# Shaping a nanobody against a SUEL-type lectin domain

The target is a SUEL-type lectin domain-containing protein from Chelatococcus.

Target sequence: MRSIRSTAAIAVAAAAGLLGPAAPVDAASCEASQPCIVVRQAQYGLPGGGGKTCSAYSSVSNLCLGRSSCEIKVNNELCGDPAPGSRKTLFVSWQCDPDNREYFDSVQEYATMTIACEAPR

Starting nanobody: QVQLQESGGGLVQAGGSLRLSCAASGYAFSTYPNGWYRQAPGKEREFVAAISNLGFTIYADSVKGRFTISRDNAKNTVYLQMNSLKPEDTAVYYCAAYLRRPFSADYWGQGTQVTVSS

Here is the predicted structure of the unmutated complex.
Amino acid sequence: MRSIRSTAAIAVAAAAGLLGPAAPVDAASCEASQPCIVVRQAQYGLPGGGGKTCSAYSSVSNLCLGRSSCEIKVNNELCGDPAPGSRKTLFVSWQCDPDNREYFDSVQEYATMTIACEAPR
Amino acid sequence: QVQLQESGGGLVQAGGSLRLSCAASGYAFSTYPNGWYRQAPGKEREFVAAISNLGFTIYADSVKGRFTISRDNAKNTVYLQMNSLKPEDTAVYYCAAYLRRPFSADYWGQGTQVTVSS
Repeated sequence: MRSIRSTAAIAVAAAAGLLGPAAPVDAASCEASQPCIVVRQAQYGLPGGGGKTCSAYSSVSNLCLGRSSCEIKVNNELCGDPAPGSRKTLFVSWQCDPDNREYFDSVQEYATMTIACEAPR
Repeated sequence: QVQLQESGGGLVQAGGSLRLSCAASGYAFSTYPNGWYRQAPGKEREFVAAISNLGFTIYADSVKGRFTISRDNAKNTVYLQMNSLKPEDTAVYYCAAYLRRPFSADYWGQGTQVTVSS
């Protein structure tokens, strides 16, 4: 599906009239030229499971809500420290609504993960 | 030239199990993620599962708890263990390779048919 998509005006751009100094959820809102990030899973810890991960789903979903791009600082503030003494990894999977293609990436602790949805062509 | 060859499909009764295999070549298998997609007649190809090169796994909601993805770097092979199969799982299953970041499916095999009878 690479065809041009008719773009409905997204009413979530209220940030133009109500944007405060700390640009909240509306400042990078999804809209006609940019798909919305839908976070599917977010795991923070050591790969392989075994109780060495915690779910970062709520933290990451809140950071990316209503956005087409999102920066996530990878640290213990996401969901605590599931593996003390080990350098941990954030693993995030997402879709770019309305496309149902699954995207994912991983970034180690102390770095920043950027996830984004590409504009349709 | 990335090559992905699926095997292990077939006909199985509802509630049964199958294990799919995907032999991969033409790229550094151990350094890149792999996954599985499926396509039922008249429907779009949909994501099933993926495994990162580090061992993180993700699953579509419809298969979570029933399917398990795994990989064997010594054999350059990715597997999909499919348990508690339902007629809704009937589809052609495609192995996928992810060679560019952010990872999304860029390469697929020819597919293997899975048919689940009631």

Each chain is numbered sequentially, without an antibody numbering scheme. All structures and binding effects here are computed predictions, not experimental measurements.

The nanobody sits against the target's strands. In CDR2, F56 and I58 flank target F91. In CDR3, Y98 and F103 touch target F104, P102 meets target W94, and R101 forms a salt bridge with target D105. Every mutation below is in the binder and is made on the running best.

## 1. F56L and Y98F

Predicted affinity is higher, and this mutant becomes the running best. In CDR2, the smaller L56 keeps target P47, T89 and F91 but releases Q43 and L46. In CDR3, F98 touches target F104 as tyrosine did, so the hydroxyl seems dispensable. Either mutation could supply the gain.

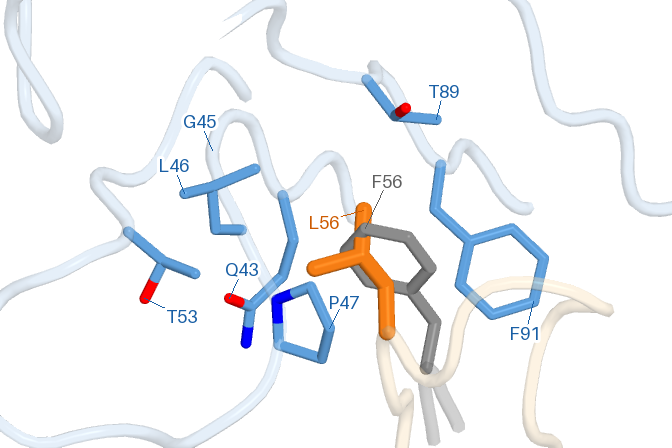
F56L near target P47, T89 and F91, with the old side chain gray, the new one orange and target residues blue. Each close-up shows one of several predicted models, with close polar atoms joined by dashes; the text counts only contacts that most of the models share.

## 2. R100G and P102K

This CDR3 pair gives much lower predicted affinity. G100 removes a positive charge near target R121, which should help, but adds flexibility. K102 keeps target W94, loses Y103 and takes over binder F103's backbone hydrogen bond to target F104. The salt bridge to target D105 also disappears, suggesting a shifted loop.

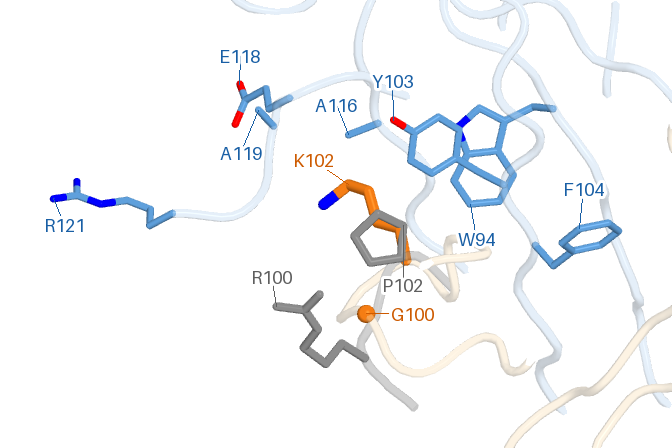
P102K and R100G with target W94, Y103, F104 and R121.

## 3. S52D and P102G

Predicted affinity is lower. D52 in CDR2 retains target F91 and adds a hydrogen bond to S106. G102 abandons target W94 and Y103 and, like lysine, takes over the backbone bond to F104. Proline's rigid ring may hold CDR3 in register, though neither mutant isolates it.

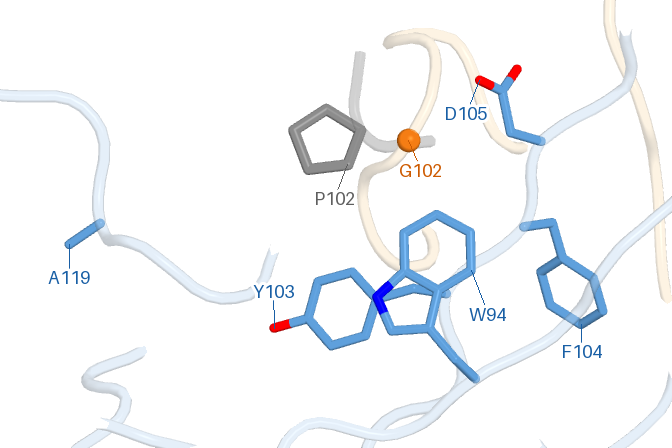
P102G beside target W94, Y103 and F104.

## 4. I58L

Moving a methyl branch yields higher predicted affinity and a new running best. L58 keeps target Q41, F91 and S93, and trades V92 for Q43 and F104. Binder A50 also reaches target F91. Leucine's shape probably fits better between the two target phenylalanines.

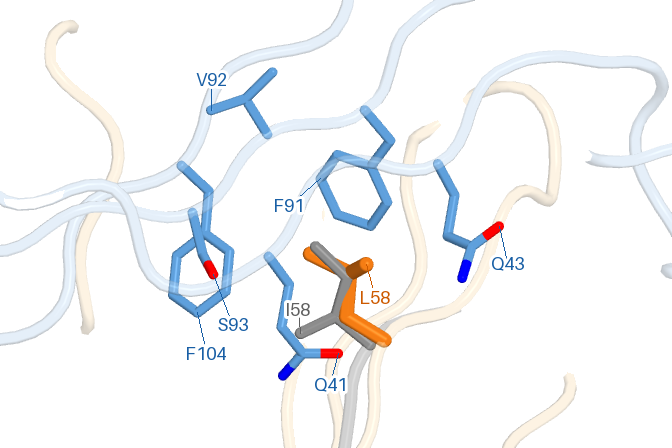
I58L among target Q41, Q43, F91, S93 and F104.

## 5. S52E and F103Y

Predicted affinity is essentially unchanged, so the running best stays. E52 still touches target F91 and adds a hydrogen bond to S106. Binder Y103 preserves phenylalanine's side-chain contact and backbone bond with target F104. Both substitutions look tolerated, unless their effects cancel.

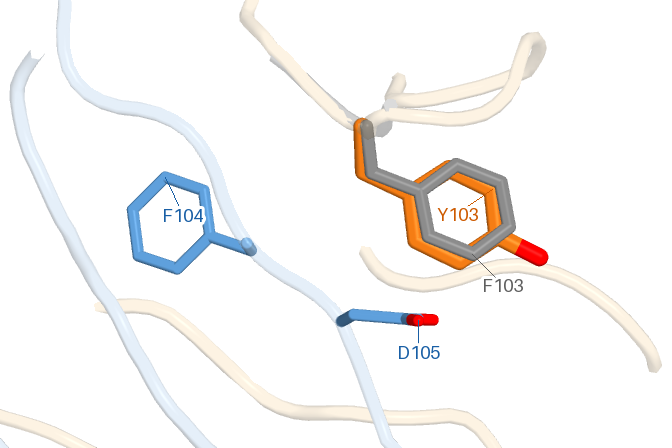
F103Y next to target F104 and D105.

## 6. L56M and R101G

The mutant has far lower predicted affinity. M56 gives up target L90 but spreads onto Q43, G45 and P47. G101 loses the salt bridge to target D105, and binder F103 lets go of target F104. Removing the arginine is the likelier cause, since it probably anchors CDR3.

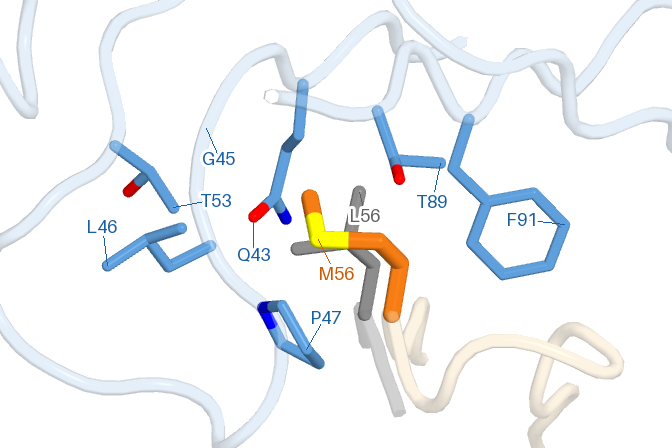
L56M near target Q43, G45, P47 and F91.

## 7. G55D and S104D

Predicted affinity drops steeply. G55 in CDR2 only grazed target P47 and G48, while binder S104 hydrogen-bonded to target R101 and lay against Y103. The mutant cannot be placed reliably, so its contacts offer no explanation.

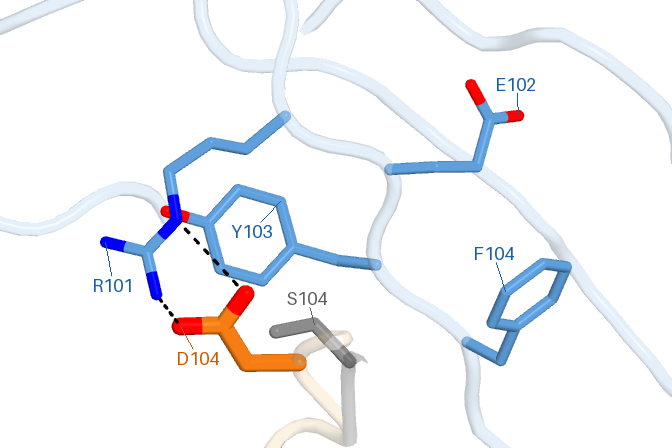
S104D with target R101, E102 and Y103.

## 8. A50M and S104D

Here too predicted affinity is much lower, and the binding position is uncertain. Methionine may crowd the space A50 occupies against target F91 and F104. S104D is common to this mutant and the previous one, so it is suspect: aspartate might pair with target R101, but E102 could repel it.

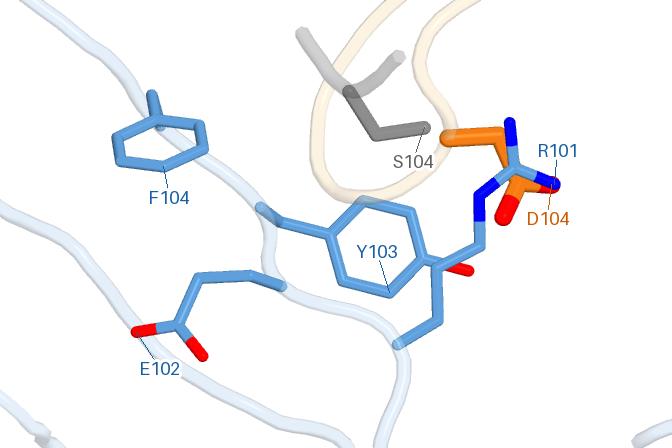
S104D laid onto the earlier design's pose, near target R101, E102 and Y103.

## 9. R101G and F103L

The result is far lower predicted affinity. Neither new residue holds a lasting contact, so the salt bridge to target D105 and the backbone bond to F104 vanish. Binder P102 also leaves target W94 and Y103. CDR3 appears to lose its grip, through either mutation or both.

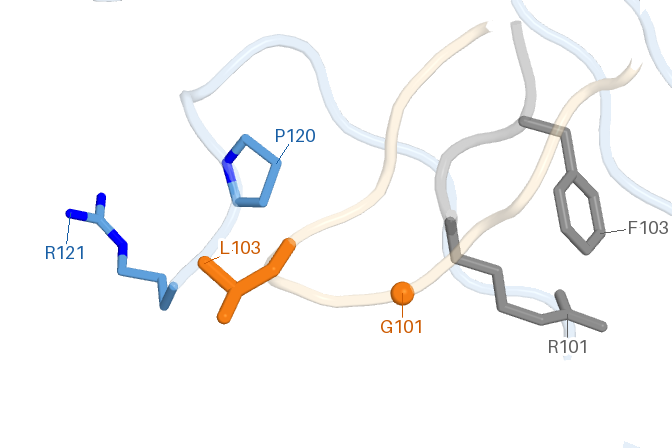
F103L and R101G near target P120 and R121, with the old binder laid onto the new pose.

## 10. G55L and L58E

Predicted affinity falls sharply, and no trustworthy arrangement of the complex emerges. L55 adds bulk near target P47 and G48. E58 puts a charge where leucine lay against target F91 and F104. Burying that charge would be costly, but this remains an inference.

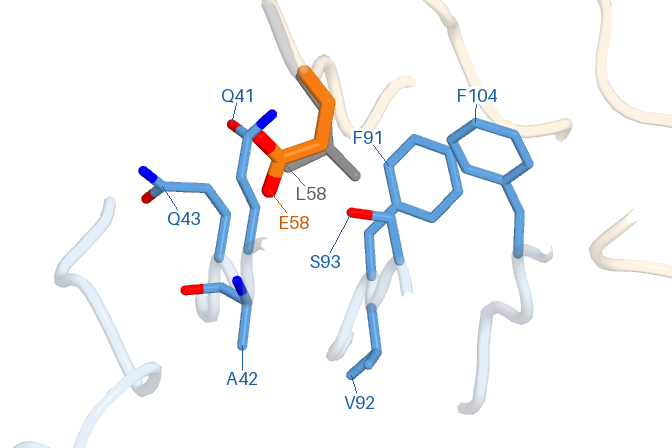
L58E laid onto the earlier design's pose, near target Q41, F91 and F104.

## 11. P102F

This single mutation makes predicted affinity much lower. F102 keeps target W94 and reaches I115 and A116, but loses Y103. As with lysine and glycine here, binder F103 loses its backbone bond to target F104. Proline's control of loop shape evidently matters more than added hydrophobic surface.

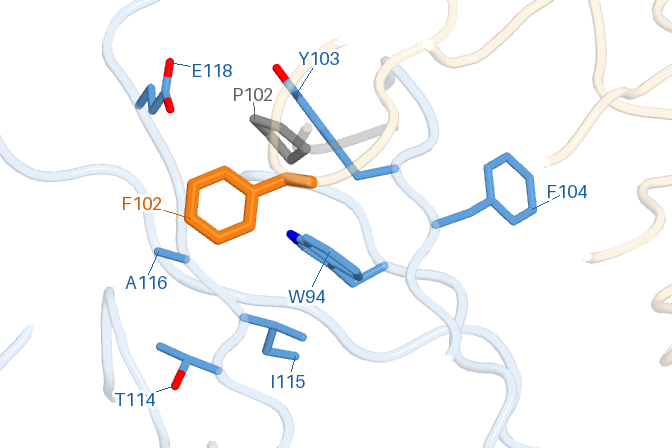
P102F with target W94, Y103, I115 and A116.

## 12. F98W and A105L

Enlarging these CDR3 residues leaves predicted affinity far lower. W98 still touches target F104, but L105 lacks alanine's backbone hydrogen bond to target R101, and binder P102 slips off target Y103. Extra bulk at either position may displace the loop.

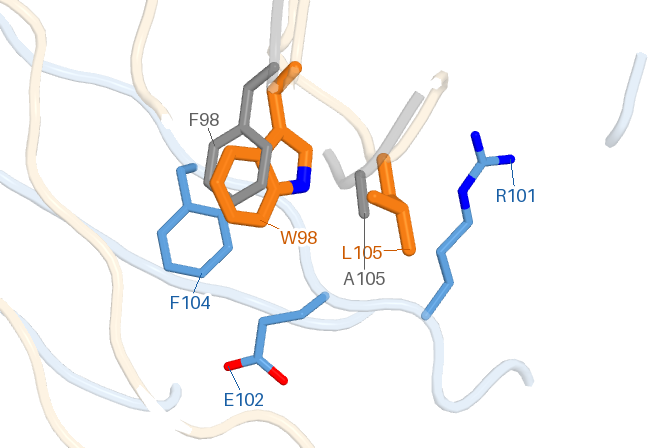
F98W and A105L near target R101, E102 and F104.

## 13. G55I and L56M

Predicted affinity is higher, making this the running best. Where glycine merely brushed the target, I55 rests against G48 and bonds to it backbone to backbone. M56 exchanges target L46 and L90 for Q43, Y44, G45 and P47, keeping T89 and F91. Binder S52 gains a hydrogen bond to target S106.

CDR2 seems to settle more closely, though neither mutation can be credited alone. Methionine's acceptance here strengthens the case against R101G in mutant 6.

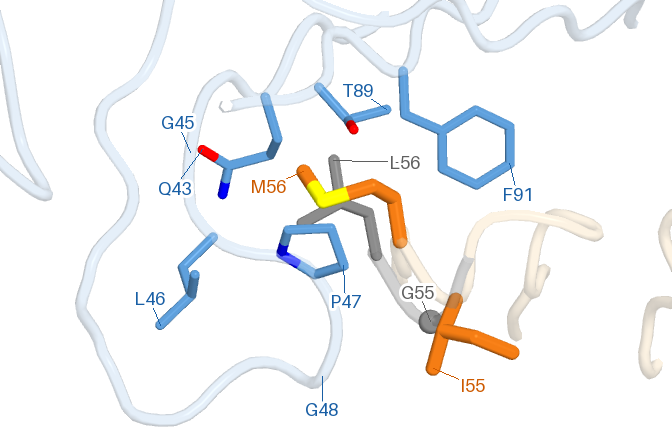
L56M and G55I beside target Q43, G45, P47, G48 and F91.

## 14. F103M

Much lower predicted affinity follows. M103 keeps phenylalanine's backbone bond to target F104, so the contacts do not explain the drop. With tyrosine tolerated and leucine part of an unfavorable pair, an aromatic ring here may support the loop's shape.

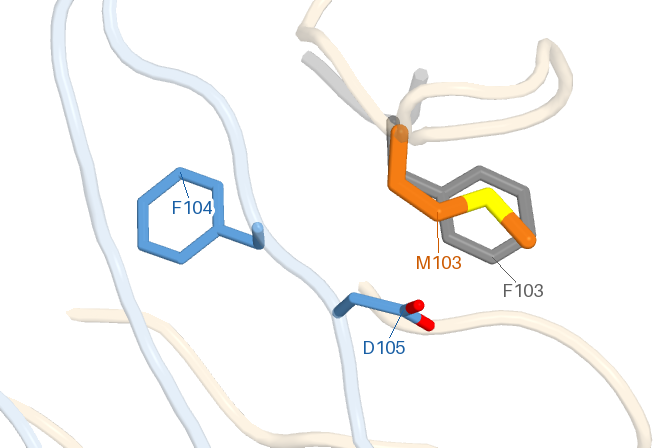
F103M alongside target F104 and D105.

## 15. A105T

Predicted affinity is far lower despite the modest change. T105 retains the backbone bond to target R101, and neighboring binder residues even gain contacts, leaving the loss unexplained. Together with the leucine mutant, this suggests that the position needs a small side chain.

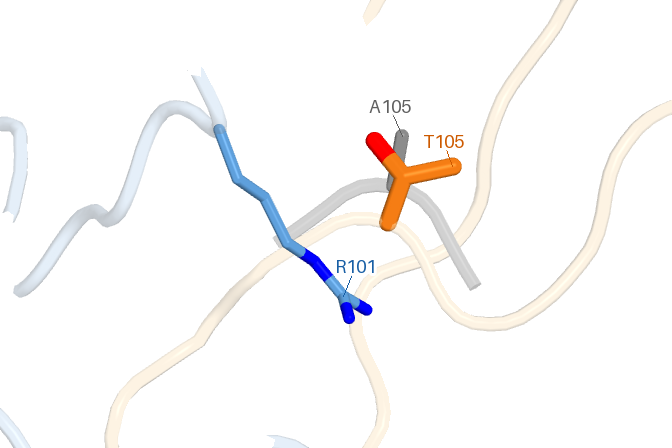
A105T next to target R101.

## 16. S52P and L58Q

This pair has much lower predicted affinity. The nanobody docks differently: P52 leaves target F91 and S106 for L46 and P47, while Q58 leaves the strands for L46. Proline may distort CDR2, and polar glutamine may be a poor partner for the target's aromatic rings.

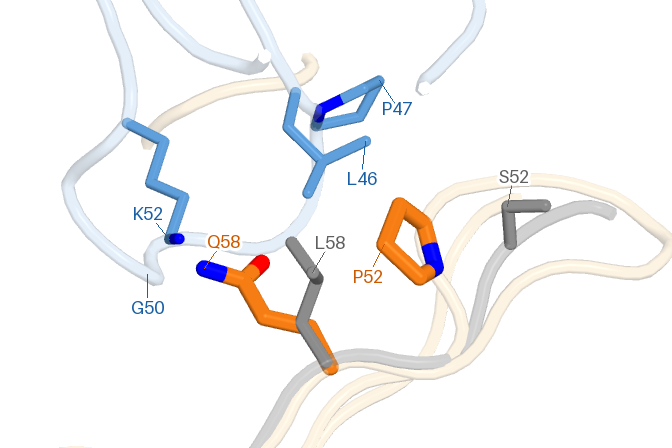
L58Q and S52P near target L46 and P47, with the old binder laid onto the new pose.

## 17. L58Y

Predicted affinity again ends up far lower. Y58 hydrogen-bonds to target S93 and E102 but loses Q43 and F104. Binder A50 loses target F91, and M56 loses target Y44 and G45. The larger ring probably disturbs the fit of CDR2 more than its hydrogen bonds repay.

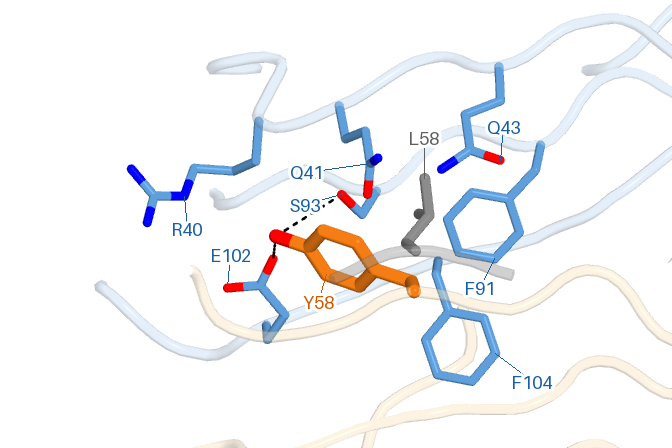
L58Y among target Q41, F91, S93, E102 and F104.

## 18. F98P

With proline here, predicted affinity is much lower. P98 cannot keep the ring's contact with target F104, and binder R100 approaches the like-charged target R121. Lost aromatic contact and a constrained backbone could both contribute.

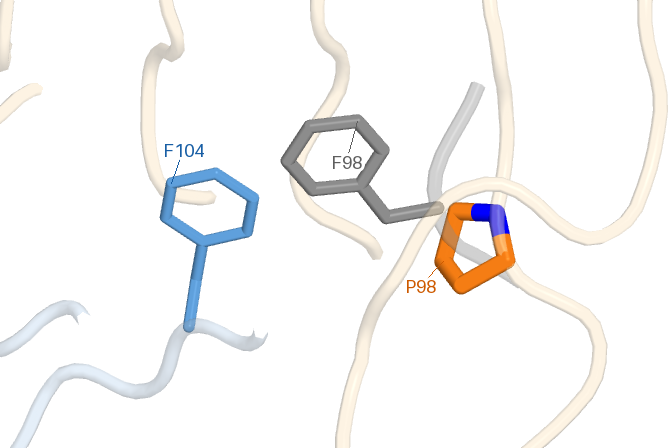
F98P beside target F104.

## What the target wants

The best design overall is mutant 13, carrying G55I, F56M, I58L and Y98F relative to the start. Its predicted affinity is far higher than the starting design's, and its interface is modelled with confidence.

Final nanobody: QVQLQESGGGLVQAGGSLRLSCAASGYAFSTYPNGWYRQAPGKEREFVAAISNLIMTLYADSVKGRFTISRDNAKNTVYLQMNSLKPEDTAVYYCAAFLRRPFSADYWGQGTQVTVSS

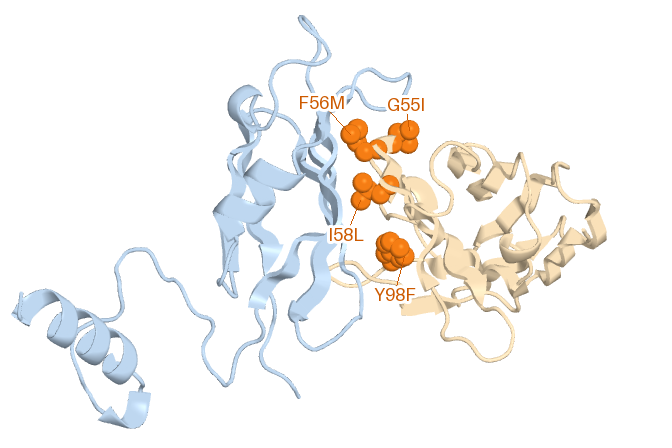
The whole final complex, with the target pale blue, the binder pale orange and side chains that differ from the start as orange spheres.

The predictions favor hydrophobic coverage of target F91 and F104. In the binder, that means leucine at 58, phenylalanine at 98 and probably a small residue at 50. Isoleucine at 55 together with methionine at 56 extends the interface toward target G48. Binder position 52 appears to suit a polar side chain that reaches target S106.

In CDR3, they favor keeping binder R101 opposite target D105, P102 against target W94 and Y103, an aromatic residue at 103, and small S104 and A105 beside target R101.

The clearest predicted penalties come from tyrosine at binder position 58, proline at 98, phenylalanine at 102, methionine at 103 and threonine at 105. Glycine at 101, aspartate at 104 and glutamate or glutamine at 58 also look best avoided, though they appear only in paired mutations. Overall, the predictions favor refining the nonpolar fit of CDR2 while preserving the shape of CDR3.